# Side-chain replacements in a nanobody against a TRAM domain-containing protein

The target was a TRAM domain-containing protein from uncultured Enorma sp., possibly one domain of it: MKLTIERMAYGPDAVARTPEGKTVFVRGGVAGDVVEAAIDSEEKSLIHAHVERVLEPSPDRVEPPCPFVGICGG

The starting nanobody, numbered sequentially along the chain, was: QVQLVQSGGGLVQAGGSLRLSCAASVRLASIYQMGWYRQAPGKQRELVADILDDGDPYYADSGKGRFTISRDNAKNTVYLQMNRLKPEDTAVYYCHAIIPGRRYTEAWGQGTQVTVSS

The predicted pose of the binder on its target:
Amino acid sequence: MKLTIERMAYGPDAVARTPEGKTVFVRGGVAGDVVEAAIDSEEKSLIHAHVERVLEPSPDRVEPPCPFVGICGG
Amino acid sequence: QVQLVQSGGGLVQAGGSLRLSCAASVRLASIYQMGWYRQAPGKQRELVADILDDGDPYYADSGKGRFTISRDNAKNTVYLQMNRLKPEDTAVYYCHAIIPGRRYTEAWGQGTQVTVSS
């Protein structure tokens, strides 16, 4: 599912909403990201999900350089 | 287990006001988010408003500008002030809470009928 991350929650989760207003706790997102998320579980008005892919990174994200010397180049 | 007890509601004429209350069985500081959903006959339950533990409110479009959500930590109670009510606001209103823990979970109140006559 495509989500815009609205804020950070307690712990590792970020928070988004479905178009219907249902709260989604998203592992791996940063506030401001647009992500493709996979649903891990769904309750009546609460969804747990994780980021599969960042579609539009938040402008506040810091992109690290490649951390794996020798791996990135072979 | 968190219990949510609702009060308020009833019959009101269009243009009138009501305040819904939802008292929690635990301290509000232990609850991440509280709010209100509503369900009209033949429709799906929809978000009305919610408020975070830091007081940050969120409003669905249907009540934006007319409804105000607030919390009173001393009374363990969240309020929904509904002004300029319309017949379209007629529904059963359900208090909702999201509780932190190993994973976030939800609790629901018993439902309160709001009827707005034209």
């Amino acid at each position: 599912m495509k989500l815009t991350i609205e804020r950070m929650a307690y712990g590792p989760d970020a928070v988004a909403r479905t178009p219907e207003g249902k709260t989604v706790f998203v592992r791996g997102g940063v506030a401001g990201d647009v992500v493709e998320a996979a649903i891990d579980s769904e309750e009546k008005s609460l969804i747990h999900a994780h980021v599969e892919r960042v579609l539009e990174p938040s402008p506040d994200r810091v992109e690290p350089p490649c951390p794996f010397v020798g791996i990135c180049g072979g | 287990q968190v219990q949510l007890v609702q009060s308020g509601g009833g019959l009101v004429q269009a243009g009138g006001s009501l305040r819904l209350s939802c008292a929690a069985s635990v301290r509000l500081a232990s609850i991440y988010q509280m709010g209100w959903y509503r369900q009209a006959p033949g429709k799906q339950r929809e978000l009305v408003a919610d408020i975070l533990d830091d007081g940050d409110p969120y409003y669905a479009d249907s009540g934006k500008g007319r409804f105000t959500i607030s919390r009173d930590n001393a009374k363990n109670t969240v309020y929904l002030q509904m002004n300029r009510l319309k017949p379209e606001d007629t529904a059963v209103y359900y208090c909702h809470a999201i509780i932190p823990g190993r994973r976030y979970t939800e609790a629901w109140g018993q439902g309160t009928q709001v009827t707005v006559s034209s």

All structures and binding effects described here were computed, and none was measured.

## Round 1

E106D, in the binder's CDR3, was predicted to destabilize the complex relative to the starting design, the initial reference. It kept the negative charge on a shorter side chain. Neither version docked reliably, so contacts could not explain the difference.

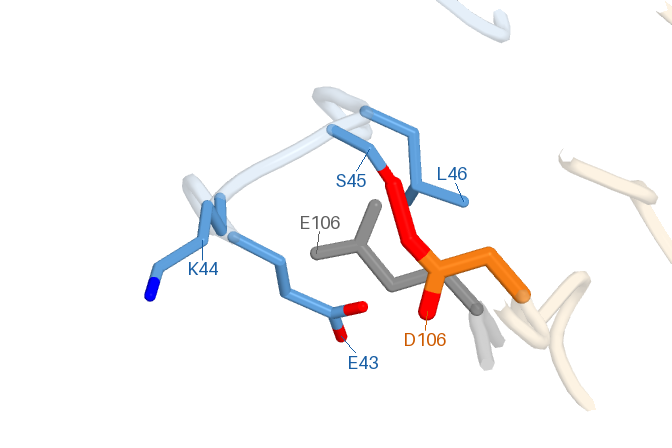
E106D near target E43, K44, S45 and L46, with the old side chain gray, the new one orange and target residues blue. The close-ups each come from a single predicted structure, whose polar contacts are dashed; the text goes by what most predictions agree on, which may be fewer bonds.

## Round 2

Y32W in CDR1, D56N and Y58H in CDR2, and Y104E in CDR3 left predicted stability about unchanged. They enlarged one ring, shrank another and moved a negative charge to CDR3. The binding mode remained uncertain, and the reference stayed.

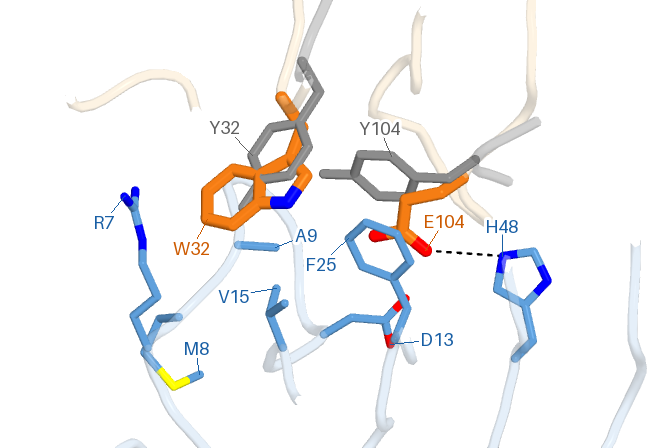
Y32W and Y104E with target R7, A9, D13, V15, F25 and H48.

## Round 3

Pairing Y32S with E106T gave a predicted loss. Small hydroxyl-bearing side chains replaced a ring and an acid, but there was still no dependable interface to interpret.

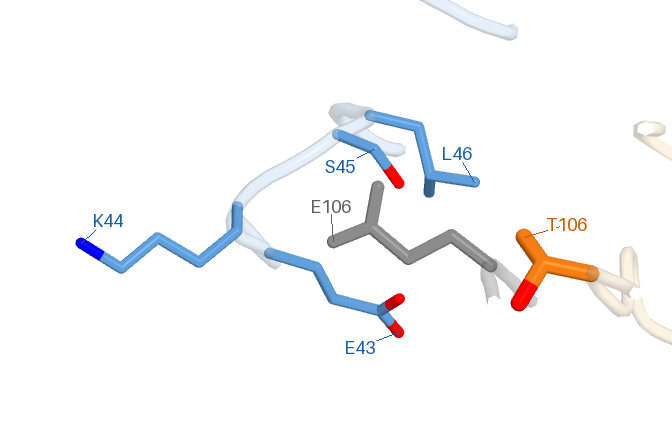
E106T beside target E43, K44, S45 and L46.

## Round 4

D53E, in CDR2, was predicted to destabilize the complex. The acid grew by one methylene, and with placement on the target unresolved, the reason was unclear.

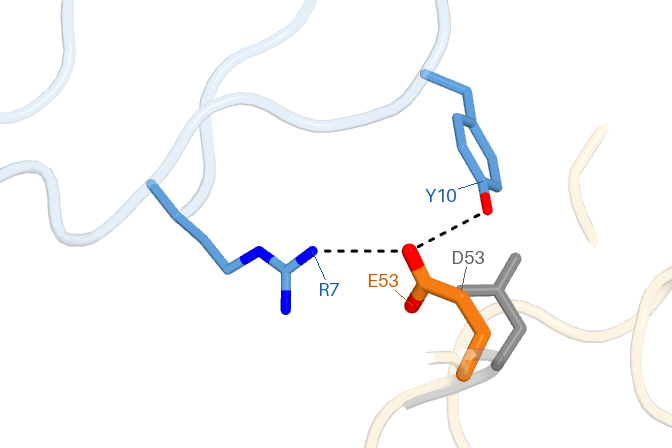
D53E with target R7 and Y10.

## Round 5

Y58T came with three CDR3 replacements, I98M, R103K and T105L, for a predicted loss. Removing a CDR2 ring and reshaping CDR3 produced no trustworthy docking, so none could be singled out.

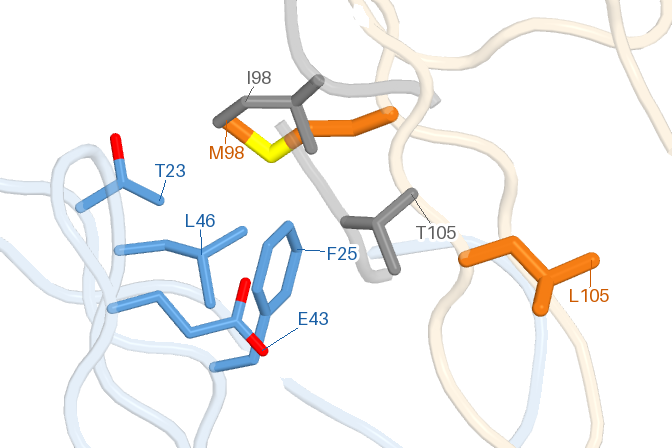
I98M and T105L with target T23, F25, E43 and L46.

## Round 6

For I98Q, the result was a predicted loss. A polar amide replaced a branched hydrocarbon in CDR3, though neither model was certain enough to show what it touched.

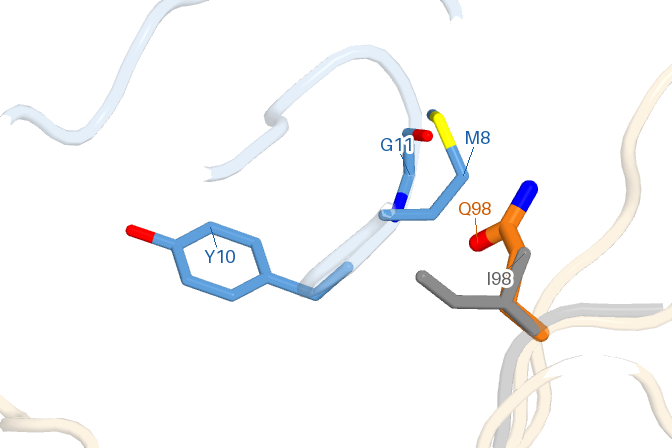
I98Q near target M8, Y10 and G11, with the old binder laid onto the new pose.

## Round 7

Y104G and E106P together were predicted to destabilize the complex. Glycine loosens a backbone and proline restricts it, so CDR3 may have changed shape, but no reliable contacts supported an explanation. The starting design remained the reference.

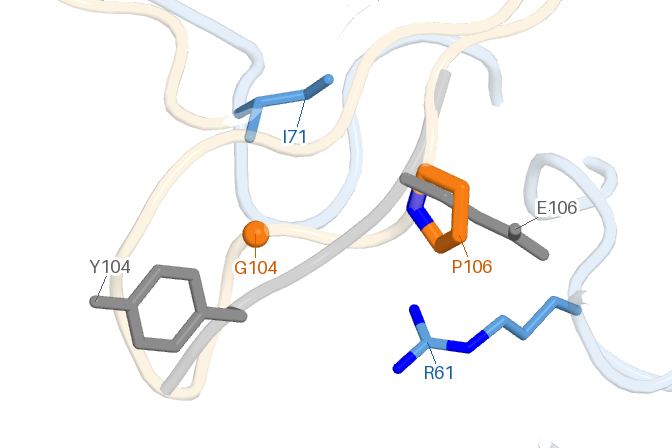
E106P and Y104G with target R61 and I71, the old binder laid onto the new pose.

## Round 8

Y32F, L52D, D54R and Y104F brought a large predicted gain and became part of the new reference. A well-defined interface appeared. Binder F32 lay against target R7, A9, Y10, V15 and F25, while binder F104 met target Y10, D13 and F25 and formed a backbone hydrogen bond to H48. Phenylalanine plausibly suited this partly nonpolar strand surface because it had no hydroxyl to bury.

In CDR2, D52 made a salt bridge with target R7. Binder R54 also rested against R7, despite their shared positive charge. The gain belonged to the four replacements as a set.

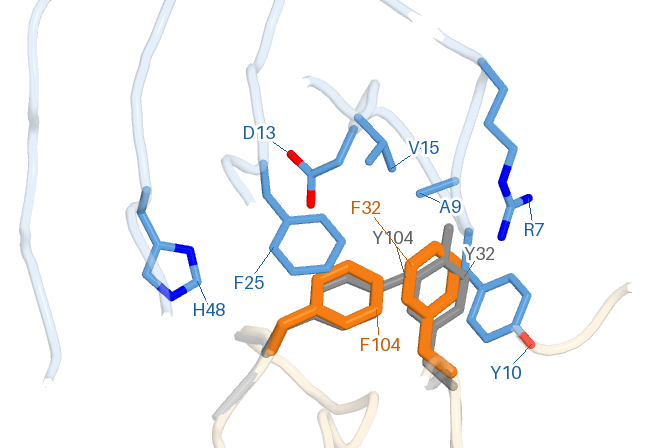
Y104F and Y32F with target R7, A9, Y10, D13, V15, F25 and H48.

## Round 9

The combination of F32I, D50G, I98P and R103M was predicted to destabilize the complex severely. In the reference, CDR2's D50 had formed a salt bridge with target R17, and binder I98 had leaned on target T23 and F25. Binder R103 had hydrogen-bonded to target S41 and touched H48. With those side chains and the F32 ring replaced, the docking became uncertain again, probably because several anchors went at once.

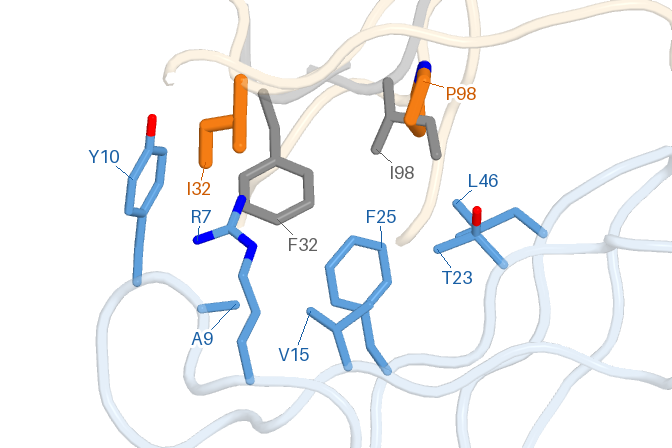
F32I and I98P with target R7, A9, Y10, V15, T23, F25 and L46, the variant laid onto the earlier design's pose.

## Round 10

A large predicted loss followed D52G, D53A, R103Y and F104G. Both binder aspartates had made salt bridges to target R7, and D53 had also hydrogen-bonded to target Y10. The variant lacked both acids and the F104 ring, and had no dependable binding mode. Lost charge pairing and packing were likely causes, but the effect of Y103 could not be separated.

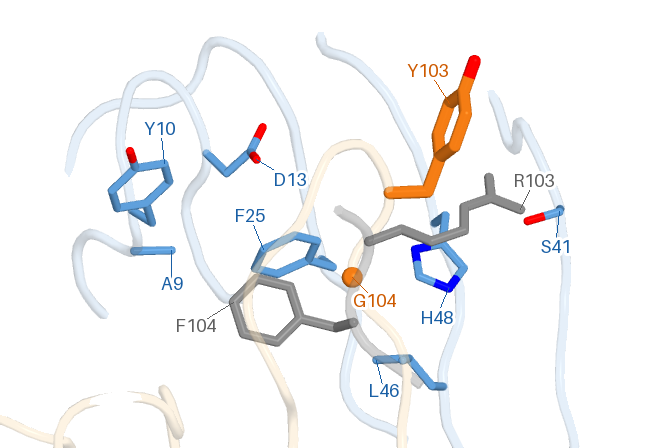
F104G and R103Y with target A9, Y10, D13, F25, S41, L46 and H48.

## Round 11

H96F, at the base of CDR3, was predicted to stabilize the complex greatly and was carried forward. Both rings sat against target S45, in a loop. Nearby, binder I98 gained contact with target L46, and binder E106 gained a hydrogen bond to S45. The less polar ring may have seated CDR3 better against that loop, although these modest changes only partly explained so large an effect.

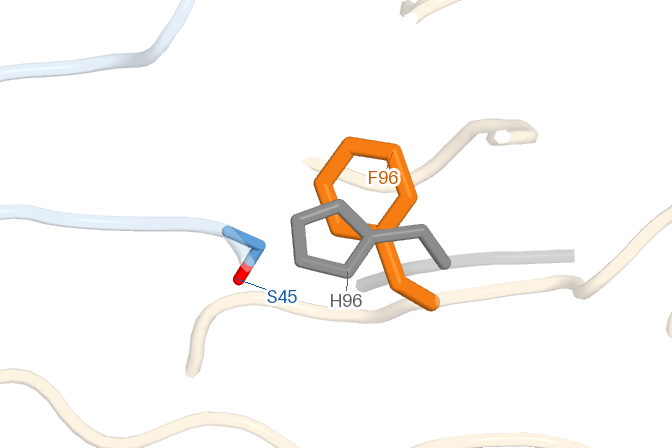
H96F next to target S45.

## Round 12

With D50L, the design took a predicted loss. Leucine still touched target R17 but could not make the salt bridge, suggesting that charge mattered there beyond filling space. Elsewhere, binder F104 picked up target A9, and binder E106 lost its packing against target K44. D50 stayed.

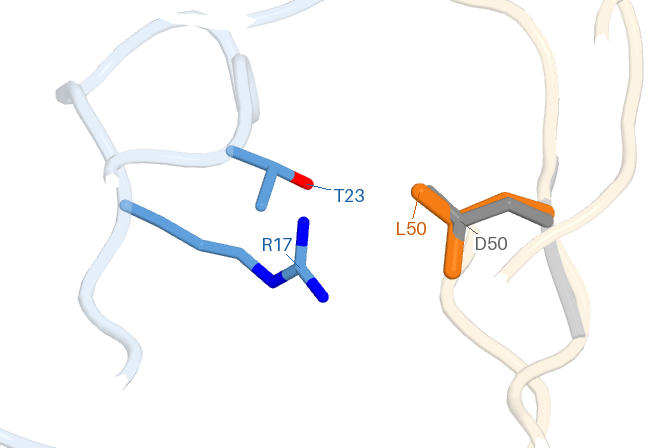
D50L with target R17 and T23.

## Round 13

F96H plus E106S was predicted to destabilize the complex sharply. Binder E106 had rested on target E43 and K44, despite sharing E43's charge, and had hydrogen-bonded to the K44 and S45 backbone and the S45 side chain. Serine kept only a hydrogen bond to S45, and framework W108 lost contact with target K44.

Binder H96 added its own hydrogen bond to S45, which did not rescue the pair. Undoing round 11 could have explained much of the loss, leaving serine's share uncertain.

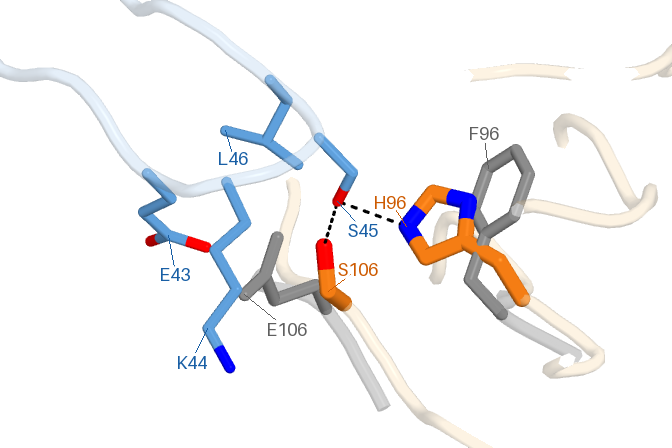
E106S and F96H with target E43, K44, S45 and L46.

## Round 14

I98L and R103Y yielded a predicted gain, and both entered the reference. Leucine covered the same target residues as isoleucine: T23, F25 and L46. Binder Y103 gave up arginine's hydrogen bond to target S41 and settled against R27 and H48, where a neutral ring may have been more welcome than another positive charge.

Binder R102 also gained a backbone hydrogen bond to target R27, and F104 reached target A9, while E106 stopped packing on target K44. The new contacts centered on position 103, but neither replacement was tested alone.

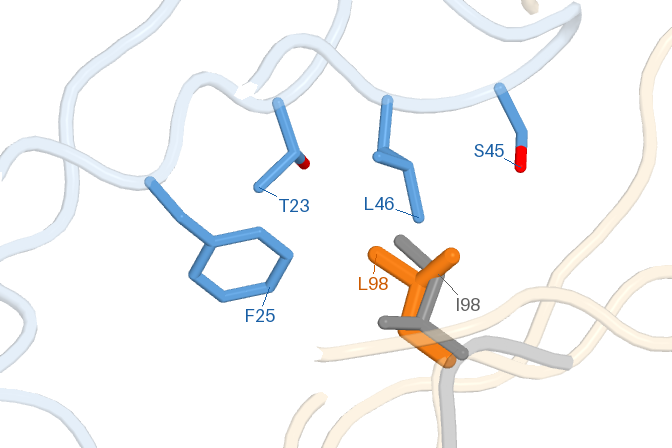
I98L with target T23, F25, S45 and L46.

## Round 15

L98M with F104L produced a large predicted loss. Methionine kept leucine's contacts and added target S45. Binder L104, however, retained only target F25, losing A9, D13 and the backbone hydrogen bond to H48. Binder R102 and Y103 also let go of target R27, and Y103 left H48. This suggested that the F104 ring had held that stretch of CDR3 in place, though M98 may have contributed.

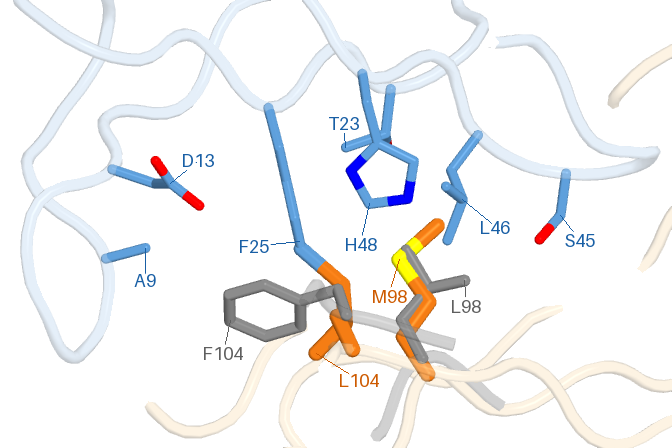
L98M and F104L with target A9, D13, T23, F25, S45, L46 and H48.

## Round 16

Q33P in CDR1 and T105V in CDR3 were predicted to destabilize the complex substantially. Binder Q33 had hydrogen-bonded to target T23, which proline only grazed. Position 105 hardly reached target L46 with either side chain. Framework R45 was no longer close to the like charge of target K44, yet any relief was insufficient. The missing hydrogen bond, or proline's constraint beside F32, seemed the likelier cause.

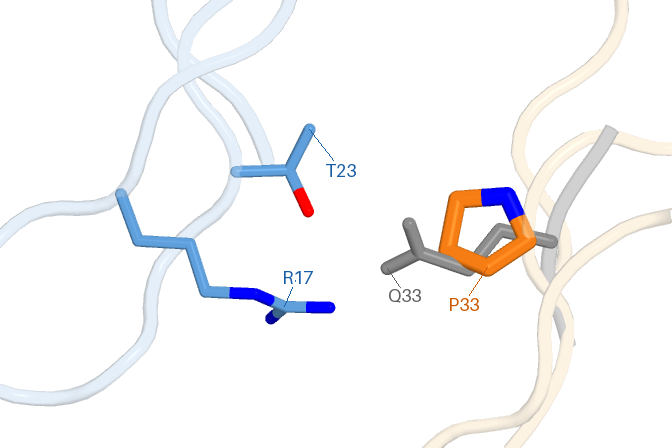
Q33P with target R17 and T23.

## Round 17

Making D50E, D52E, F96M and F104I together led to a large predicted loss, and the variant could not be placed reliably. The longer acids may have fitted poorly against target R17 and R7. The rings that had met target S45 and the A9, D13 and F25 patch were also gone, so the cause remained ambiguous.

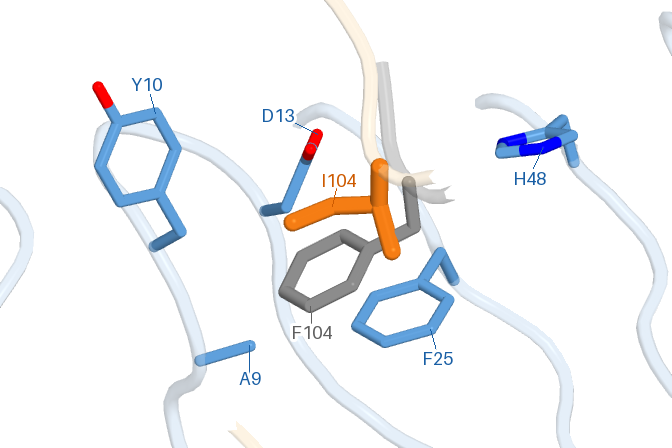
F104I with target A9, Y10, D13, F25 and H48.

## Round 18

F32Y and F104G were predicted to destabilize the complex markedly. Tyrosine preserved the contacts with target R7, A9, V15 and F25. Glycine kept the backbone hydrogen bond to target H48 but lost all packing on A9, D13 and F25, and binder R102 and Y103 again released target R27. The resemblance to round 15 pointed to the missing ring, without excluding a cost from the added hydroxyl.

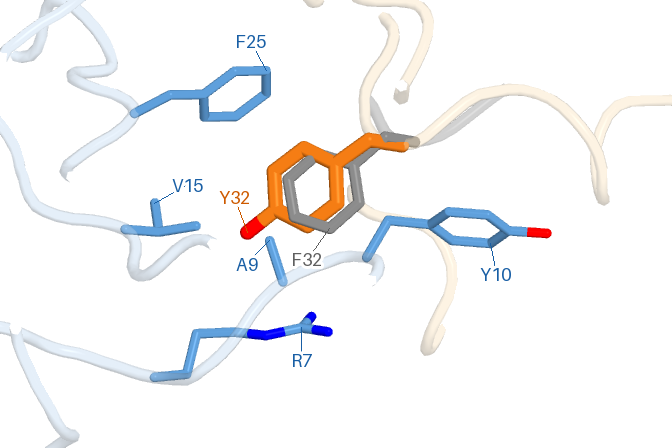
F32Y with target R7, A9, Y10, V15 and F25.

## What this target wants from a binder

The best design came from round 14 and showed a large predicted gain over the start. It carried Y32F, L52D, D54R, H96F, I98L, R103Y and Y104F.

Its sequence was: QVQLVQSGGGLVQAGGSLRLSCAASVRLASIFQMGWYRQAPGKQRELVADIDDRGDPYYADSGKGRFTISRDNAKNTVYLQMNRLKPEDTAVYYCFALIPGRYFTEAWGQGTQVTVSS

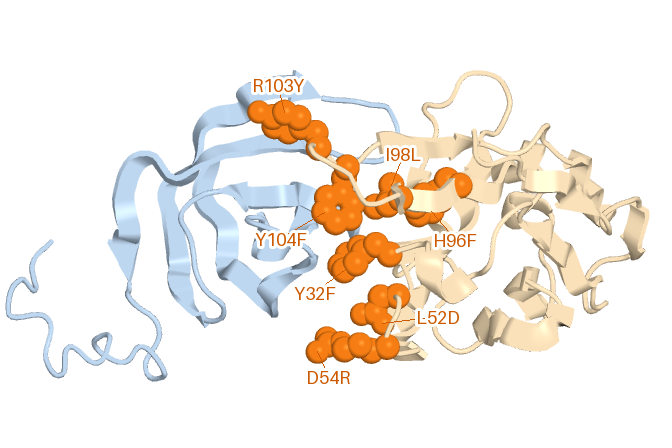
The whole final complex, with the target pale blue, the binder pale orange and side chains that differ from the start as orange spheres.

The predictions favored nonpolar side chains around target F25: phenylalanine at binder positions 32 and 104, and leucine at 98. They also favored aspartates facing the target's arginines, with D50 at R17 and D52 and D53 at R7. Around this core, the preferred binder had F96 and E106 against target S45, Y103 against target R27 and H48, and Q33 hydrogen-bonded to target T23.

Single replacements gave the clearest support to phenylalanine over histidine at 96 and aspartate over leucine at 50. The other preferences rested largely on combined changes. The predictions argued against removing the CDR2 acids, putting proline at 33 and, most repeatedly, giving up the aromatic ring at 104.